# Trying substitutions in a minibinder against a universal stress protein

An exposed β-strand edge beside a patch of hydrophobic side chains poses a double chemical problem. A binder has to satisfy backbone hydrogen bonds, which demand precise alignment, while covering an uneven greasy surface bordered by charged residues. Here that site belongs to a nucleotide-binding universal stress protein of the UspA family from Conyzicola, and the binder has 81 residues.

Target sequence: MDEHGAELADTIVVGHDGSKDGDAAFEVALGLAARLGCALRLVRAWSAETAPHGTLMAGGYVASLAEASASIARVVERDAASRAADHPEVRIDYLARFGQAEAVLIAASSGALMLVVGGRGRGGFASMLLGSVSEQCVRHAHCPVLVVRTEKHGRADRNKERVTS

Starting binder: MIELLKEVVEFLLEQPYEFELIFRPSKNKKGKVIPIEIDGKISSLAVFEDKSGIFRIKIYFSEKEKTVSAELLDEEEEEEE

The predicted pose of the binder on its target:
């Protein structure tokens, strides 16, 4: 008898922010969803600090949160189209949510089979092990978290030892 | 769950990226070492540590050209009440 709250979910959630690690996370999540036969939900968090400032306020025009979210979701879907075509059998939901990225993704992890995130976000540097968003997801997500990194360690890997019993 | 983990790991071994796969232990489940054997490949172990915290598990494979890792995450909370 397993603990409650770990019900089998049929959805992998992936965070997407347009970074290299975020794009790799989407690619991996999509392939995994195809392998496991489950749905994929791609979530793009945005906030006032990350919104395109010209689109929110330009010459007196101000987009609503709903308008901005819809525009962002369309951009995400368009950016994802070629990769999504690799696995047309996977049902993909595209969602843009206003809020801090970690809060949005942690909330979206509730009931999910797995949360997939890039190791670094758009502002991450090659020497950074984890961005703040992925670290918060690792600490607080409500499901297993898979972190994806596109860059190999530039440093020699002192810990390339096999894990044994 | 172990069968799901095997499929996930098998898929990840085919990818050109580095990964960390992190599990939260249930409140009533203690950490333990679990041998994993994947279709003639060298077995890998998942280690859970149930200490009032969250941890990652680094899983290494003997696949000649790829590594999948999970690390125990230290449970130092940085949040303030």
């Amino acid at each position: 008898m397993d603990e409650h709250g770990a019900e089998l979910a049929d959805t992998i959630v992936v965070g997407h922010d347009g970074s290299k690690d975020g794009d790799a996370a989407f690619e991996v999540a999509l392939g995994l969803a195809a392998r496991l036969g489950c749905a994929l939900r791609l979530v793009r968090a945005w906030s006032a600090e990350t919104a395109p400032h010209g689109t929110l306020m330009a010459g007196g025009y101000v987009a609503s949160l709903a308008e901005a979210s819809a525009s962002i979701a369309r951009v995400v879907e368009r950016d994802a189209a070629s990769r999504a075509a690799d696995h047309p059998e996977v049902r993909i939901d595209y969602l843009a949510r206003f809020g801090q990225a970690e809060a949005v993704l942690i909330a979206a992890s509730s009931g999910a089979l797995m949360l997939v995130v890039g190791g670094r976000g758009r502002g991450g540097f090659a020497s950074m092990l984890l961005g703040s968003v992925s670290e918060q997801c690792v600490r607080h997500a409500h499901c297993p978290v898979l972190v994806v990194r596109t860059e190999k360690h530039g440093r020699a890997d002192r810990n390339k030892e096999r894990v044994t019993s | 769950m172990i069968e799901l983990l095997k499929e996930v790991v098998e898929f990840l071994l085919e990818q050109p990226y580095e990964f960390e796969l992190i599990f939260r232990p249930s409140k009533n489940k203690k950490g333990k070492v679990i041998p994993i054997e994947i279709d003639g490949k060298i077995s890998s172990l998942a280690v859970f540590e149930d200490k009032s915290g969250i941890f990652r598990i680094k899983i290494y494979f003997s696949e000649k050209e790829k590594t999948v890792s999970a690390e125990l995450l230290d449970e130092e909370e940085e949040e303030e009440e």

All structures and binding effects described here are predicted by computation, not measured in a laboratory.

In the starting model, the binder's first strand pairs with the target strand spanning V145 to R149. Its first helix lies against target V28, G31, L32, R35, L36 and M114. Each variant is compared with the parent, meaning the best design so far.

## Y17Q and I22V

With Y17Q and I22V, the variant is predicted to bind better than the starting design. Binder Y17, in the loop before the first strand, touches target A24, V28, V148 and T150 and hydrogen-bonds to E27. The smaller glutamine keeps only V148 and adds R149. On the strand, V22 preserves isoleucine's contact with target V138 and its backbone hydrogen bond to V145.

The binder shifts, and its R24 loses a hydrogen bond to the backbone of target A141. These losses do not explain the gain; perhaps the smaller side chains let the binder settle more comfortably. Both substitutions enter the parent.

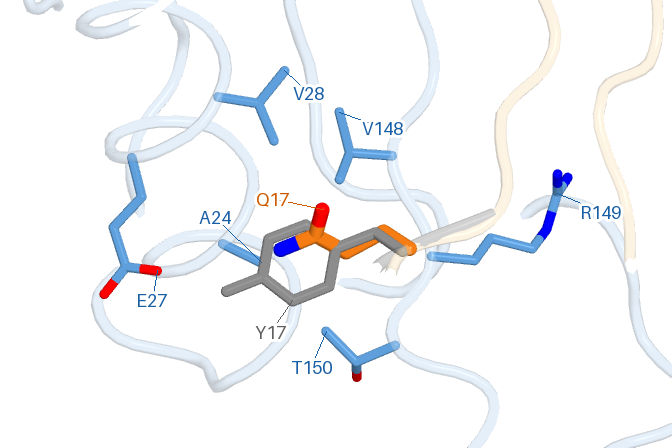
Y17Q near target A24, E27, V28, V148, R149 and T150, with the old side chain gray, the new one orange and target residues blue. The close-ups each come from a single predicted structure, whose polar contacts are dashed; the text counts only contacts that most of the models share.

## Q17G and V22I

Predicted binding after Q17G and V22I is much weaker, and the binder cannot be placed reliably. Glycine removes the side chain that meets target V148 and R149 and makes the loop more flexible. Isoleucine restores a methyl group beside target V138. Since the starting design accommodates I22, glycine is the likelier cause, though it is not tested alone. The parent stays.

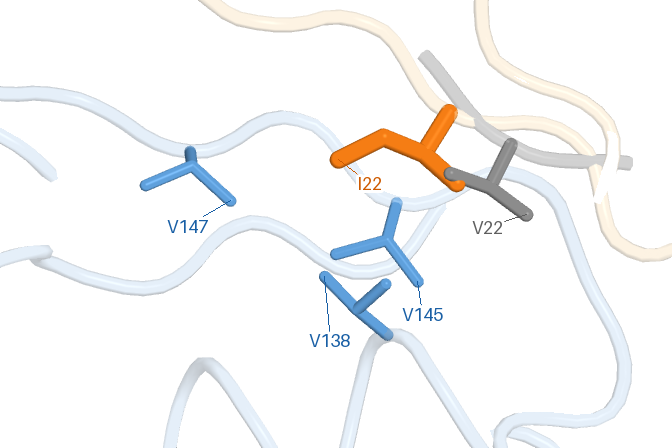
V22I beside target V138, V145 and V147.

## L4I and L21T

With L4I and L21T, the modelled binder holds the target far less firmly and has no dependable position. In the parent, helix residue L4 touches target L36 and L113, while strand residue L21 rests against M114 and L146. Isoleucine branches closer to the backbone, which suits a helix less well. Threonine shortens the side chain and brings a hydroxyl to a hydrophobic patch. Either could be costly, and neither is kept.

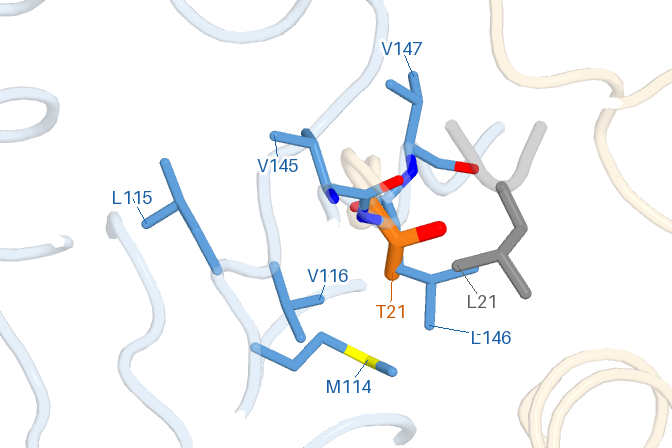
L21T, with the variant laid onto the parent's pose, near target M114, L115, V116, V145, L146 and V147.

## L21V and V22R

With L21V and V22R, the binder is expected to bind far less tightly, and its placement is uncertain. Valine may be too short to span target M114 and L146 as leucine does. Arginine puts a long, charged chain where V22 meets hydrophobic target V138, close to the positive R139. Both changes could disturb the strand pairing, and the parent is retained.

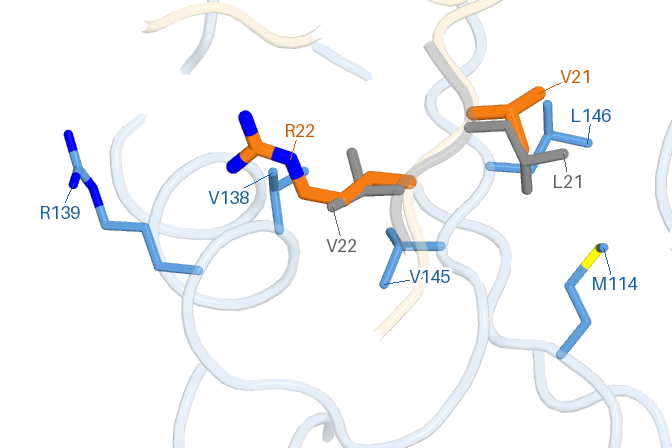
V22R and L21V among target M114, V138, R139, V145 and L146.

## L4I and P16Y

Against the parent, L4I with P16Y is predicted to be far worse, with no trustworthy arrangement of the complex. Isoleucine again reshapes the contact with target L36 and L113. Binder P16 has no lasting target contact, but its ring restricts the loop between helix and strand, a restraint that tyrosine removes. L4I has now appeared in two poor variants, although never alone. Both substitutions are dropped.

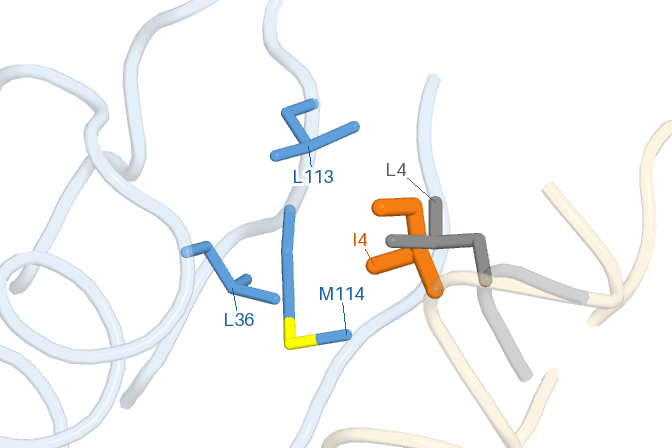
L4I beside target L36, L113 and M114.

## E20D and L21V

Binding after E20D and L21V is computed to be much weaker, and the docking is unresolved. In the parent, binder E20 makes a backbone hydrogen bond with target V147 and a salt bridge with R149. Aspartate keeps the charge but has less reach and is less favorable in a strand. Valine again shortens the side chain facing target M114 and L146. Even conservative changes may matter where alignment is this precise. The parent stands.

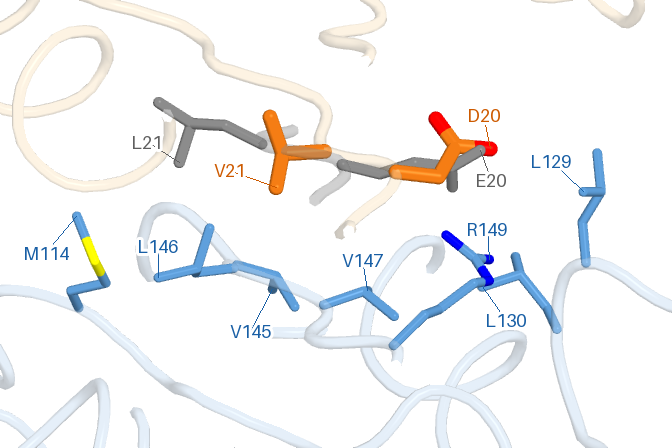
E20D and L21V, with the variant laid onto the parent's pose, near target M114, L129, L130, V145, L146, V147 and R149.

## F11Y and E20R

With F11Y and E20R, the binder's predicted grip is far looser, although the complex can still be modelled. Y11 keeps phenylalanine's contacts with target G31, L32 and R35 and adds V28. R20 retains the backbone hydrogen bond to target V147 and leans against that residue, but the salt bridge to R149 is gone.

The charge reversal may create repulsion, and the tyrosine hydroxyl may be costly to bury. Added contacts need not improve a design, and this pair is discarded.

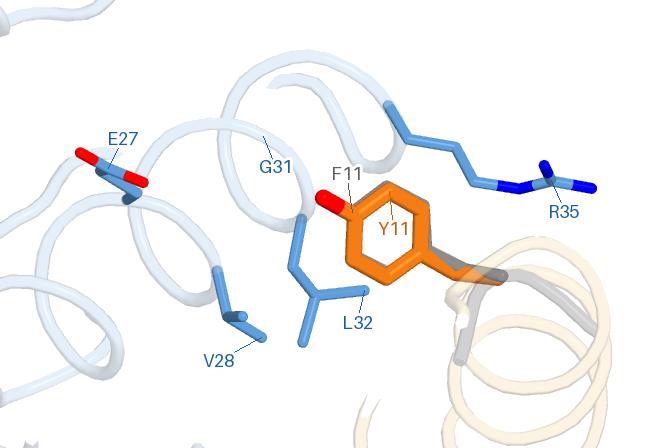
F11Y against target E27, V28, G31, L32 and R35.

## P16Y and E79W

With P16Y and E79W, the binder is expected to bind much less tightly, and no reliable placement emerges. Binder P16 makes no regular contact, and E79, near the C-terminus, only grazes target R139. Such sparse contacts do not explain the drop. Losing the proline's restraint, or some negative charge near R139, could contribute. The parent is unchanged.

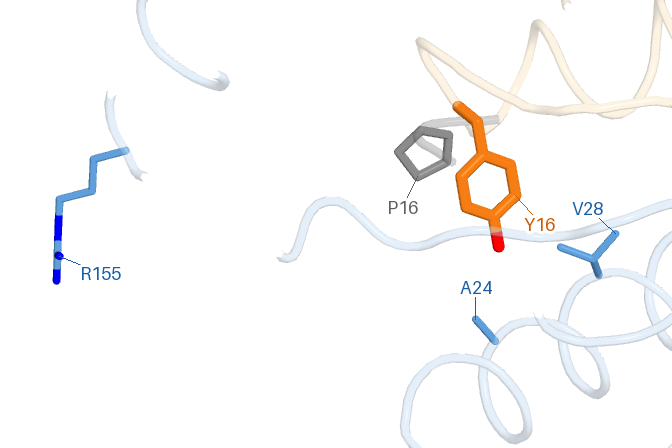
P16Y near target A24, V28 and R155.

## F11Y and L21M

The combination of F11Y and L21M comes out far worse than the parent in the prediction, with the binding geometry in doubt. Tyrosine adds a hydroxyl to the ring lying against target G31, L32 and R35. Methionine remains hydrophobic, but is more flexible than leucine and may fit target M114 and L146 less snugly. Threonine, valine and methionine at position 21 all accompany large losses, hinting that leucine's shape matters. Neither change is adopted.

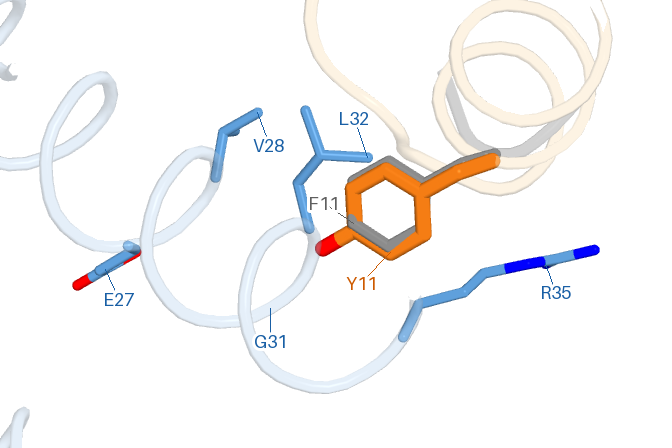
F11Y and the surrounding target residues E27, V28, G31, L32 and R35.

## E7Q and K58R

Modelled binding after E7Q and K58R is far weaker, and the binder's location is unclear. In the parent's helix, E7 touches target R35 and L36 and forms a salt bridge with R35. Glutamine has a similar shape but lacks the charge. K58, on the binder's fourth strand, has no consistent target contact and stays positive as arginine. Losing the salt bridge is the simpler explanation, though an unproven one. The parent remains.

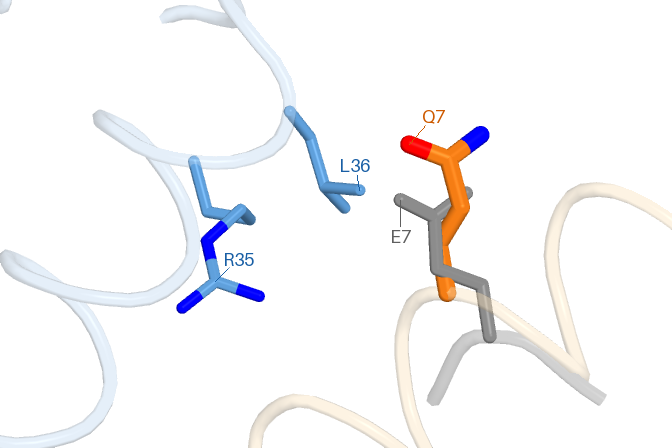
E7Q next to target R35 and L36.

## E10D and E20F

With E10D and E20F, the binder is predicted to hold on much less firmly and finds no convincing position. Helix residue E10 only brushes target R35, and aspartate has a shorter reach. Phenylalanine at position 20 can still offer backbone hydrogen bonds, but cannot form the salt bridge with target R149. Each replacement of E20 shortens, reverses or removes its charged group, always alongside another change. This pair is also set aside.

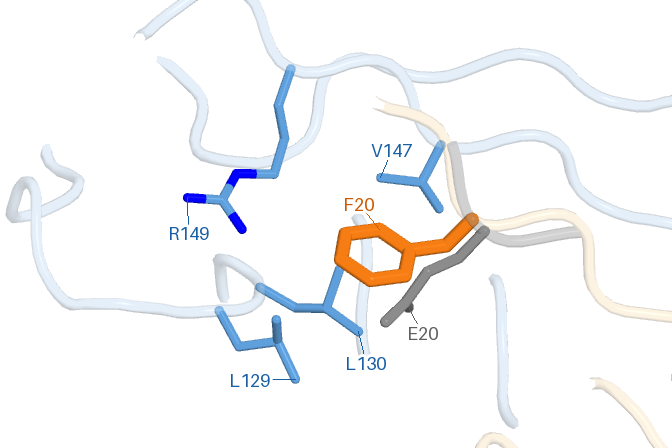
E20F near target L129, L130, V147 and R149.

## F11Y and F19Y

With F11Y and F19Y, much looser binding is expected, and the complex is poorly defined. Binder F11 covers target G31, L32 and R35 from the helix, while F19 covers V28, L146 and V148 from the strand. Each tyrosine adds a hydroxyl that would have to shed water, perhaps without finding a hydrogen-bond partner. That cost could account for all the F11Y variants, though none isolates it. Both phenylalanines stay.

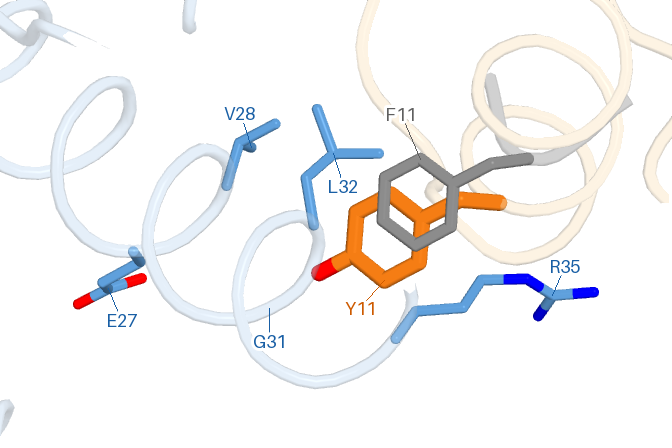
F11Y beside target E27, V28, G31, L32 and R35.

## V8T and K32L

Compared with the parent, V8T with K32L is predicted to bind better. Threonine is close to valine in size and shape, and T8 preserves the helix's contacts with target L32 and M114 despite its hydroxyl. Binder position 32, on the second strand, makes no sustained target contact as either lysine or leucine.

The binder shifts: its L4 trades target L36 for M114, and its F11 gains V28. This reseating of the helix may underlie the improvement, but it cannot be assigned to either substitution. Both are carried forward.

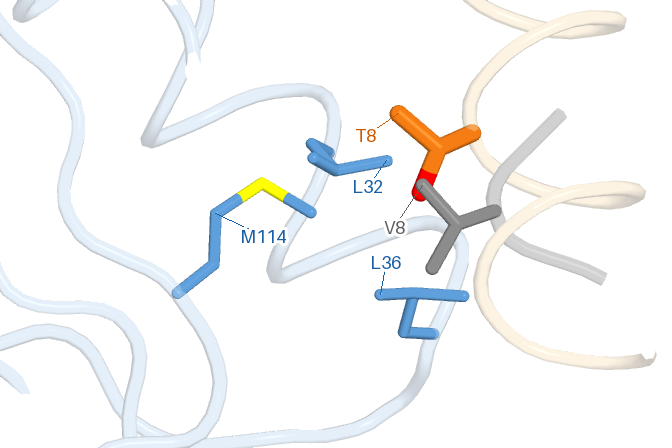
V8T beside target L32, L36 and M114.

## G31K and A70D

Predicted binding after G31K and A70D is stronger. Binder position 31 lies on the second strand and position 70 in a loop, and neither keeps contact with the target before or after. The contacts therefore offer no explanation. Replacing glycine may steady the strand, and the added charges may suit exposed positions. Both join the parent.

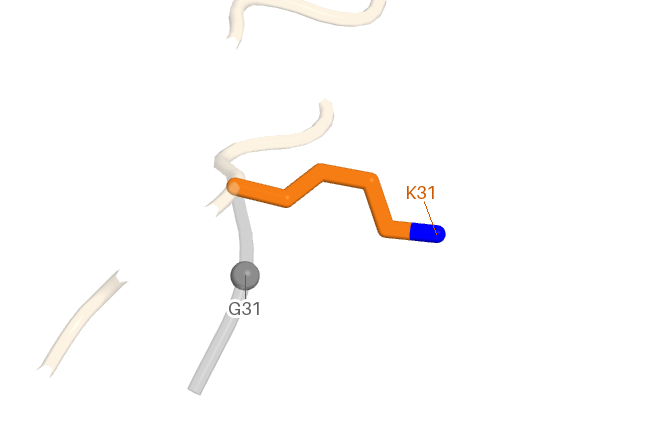
G31K, with the old binder laid onto the new pose and no target residue close enough to draw.

## K41E and L72N

With K41E and L72N, the modelled binder holds the target about as firmly as the parent does. The first reverses a charge on the binder's third strand, and the second makes a loop residue polar. Neither position engages the target in either form, which may be why the pair is tolerated even though the binder shifts. With no clear gain, the parent is kept.

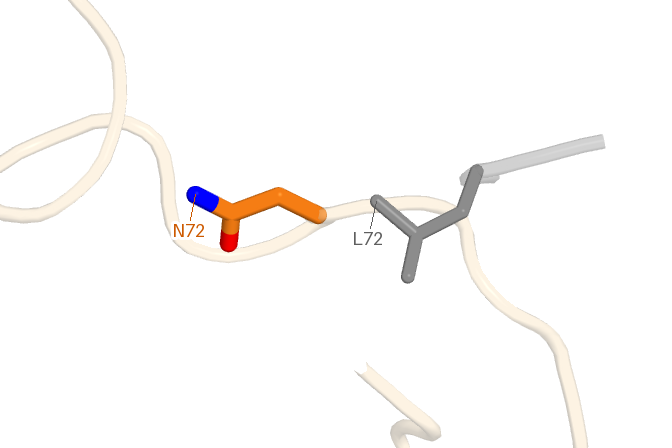
L72N, with the old binder laid onto the new pose and no target residue close enough to draw.

## What this target wants from a binder

The best design carries V8T, Y17Q, I22V, G31K, K32L and A70D. It is predicted to bind far better than the starting design, with a confidently modelled interface.

Final binder: MIELLKETVEFLLEQPQEFELVFRPSKNKKKLVIPIEIDGKISSLAVFEDKSGIFRIKIYFSEKEKTVSDELLDEEEEEEE

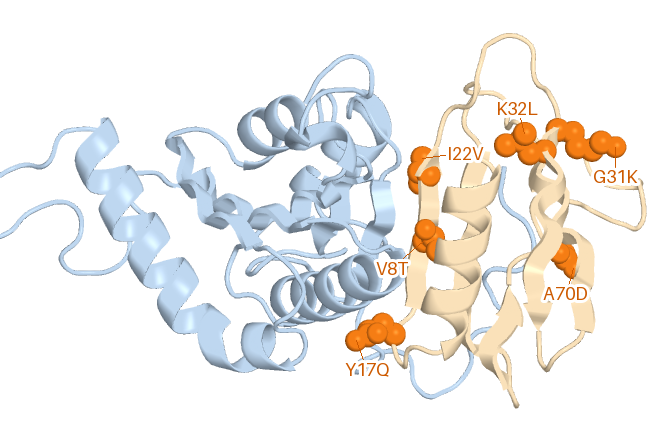
The final complex, with the target pale blue, the binder pale orange and side chains that differ from the start as orange spheres.

The predictions favor a paired strand, with the backbones of binder E18, E20 and V22 hydrogen-bonding to target R149, V147 and V145. At its end, binder F23 meets target P144, and R24 hydrogen-bonds to the backbone of V138 and R139.

They also favor hydrophobic cover: binder F11 and F19 around target V28, leucines 12 and 21 against L146, and L4 against L113 and M114. Modest side chains suit the other contacts, with binder T8 beside target L32 and M114, Q17 beside V148, and V22 beside V138. Glutamates at binder positions 7 and 10 form salt bridges with target R35. Glutamate is also preferred at 20, although its bridge to target R149 is not seen in the final model.

The predictions argue against tyrosine at binder 11 or 19, glycine at 17, arginine at 22, and replacing L4, E7, P16, E20 or L21. Because every substitution comes with a partner, these cautions are firmest for the combinations actually tried.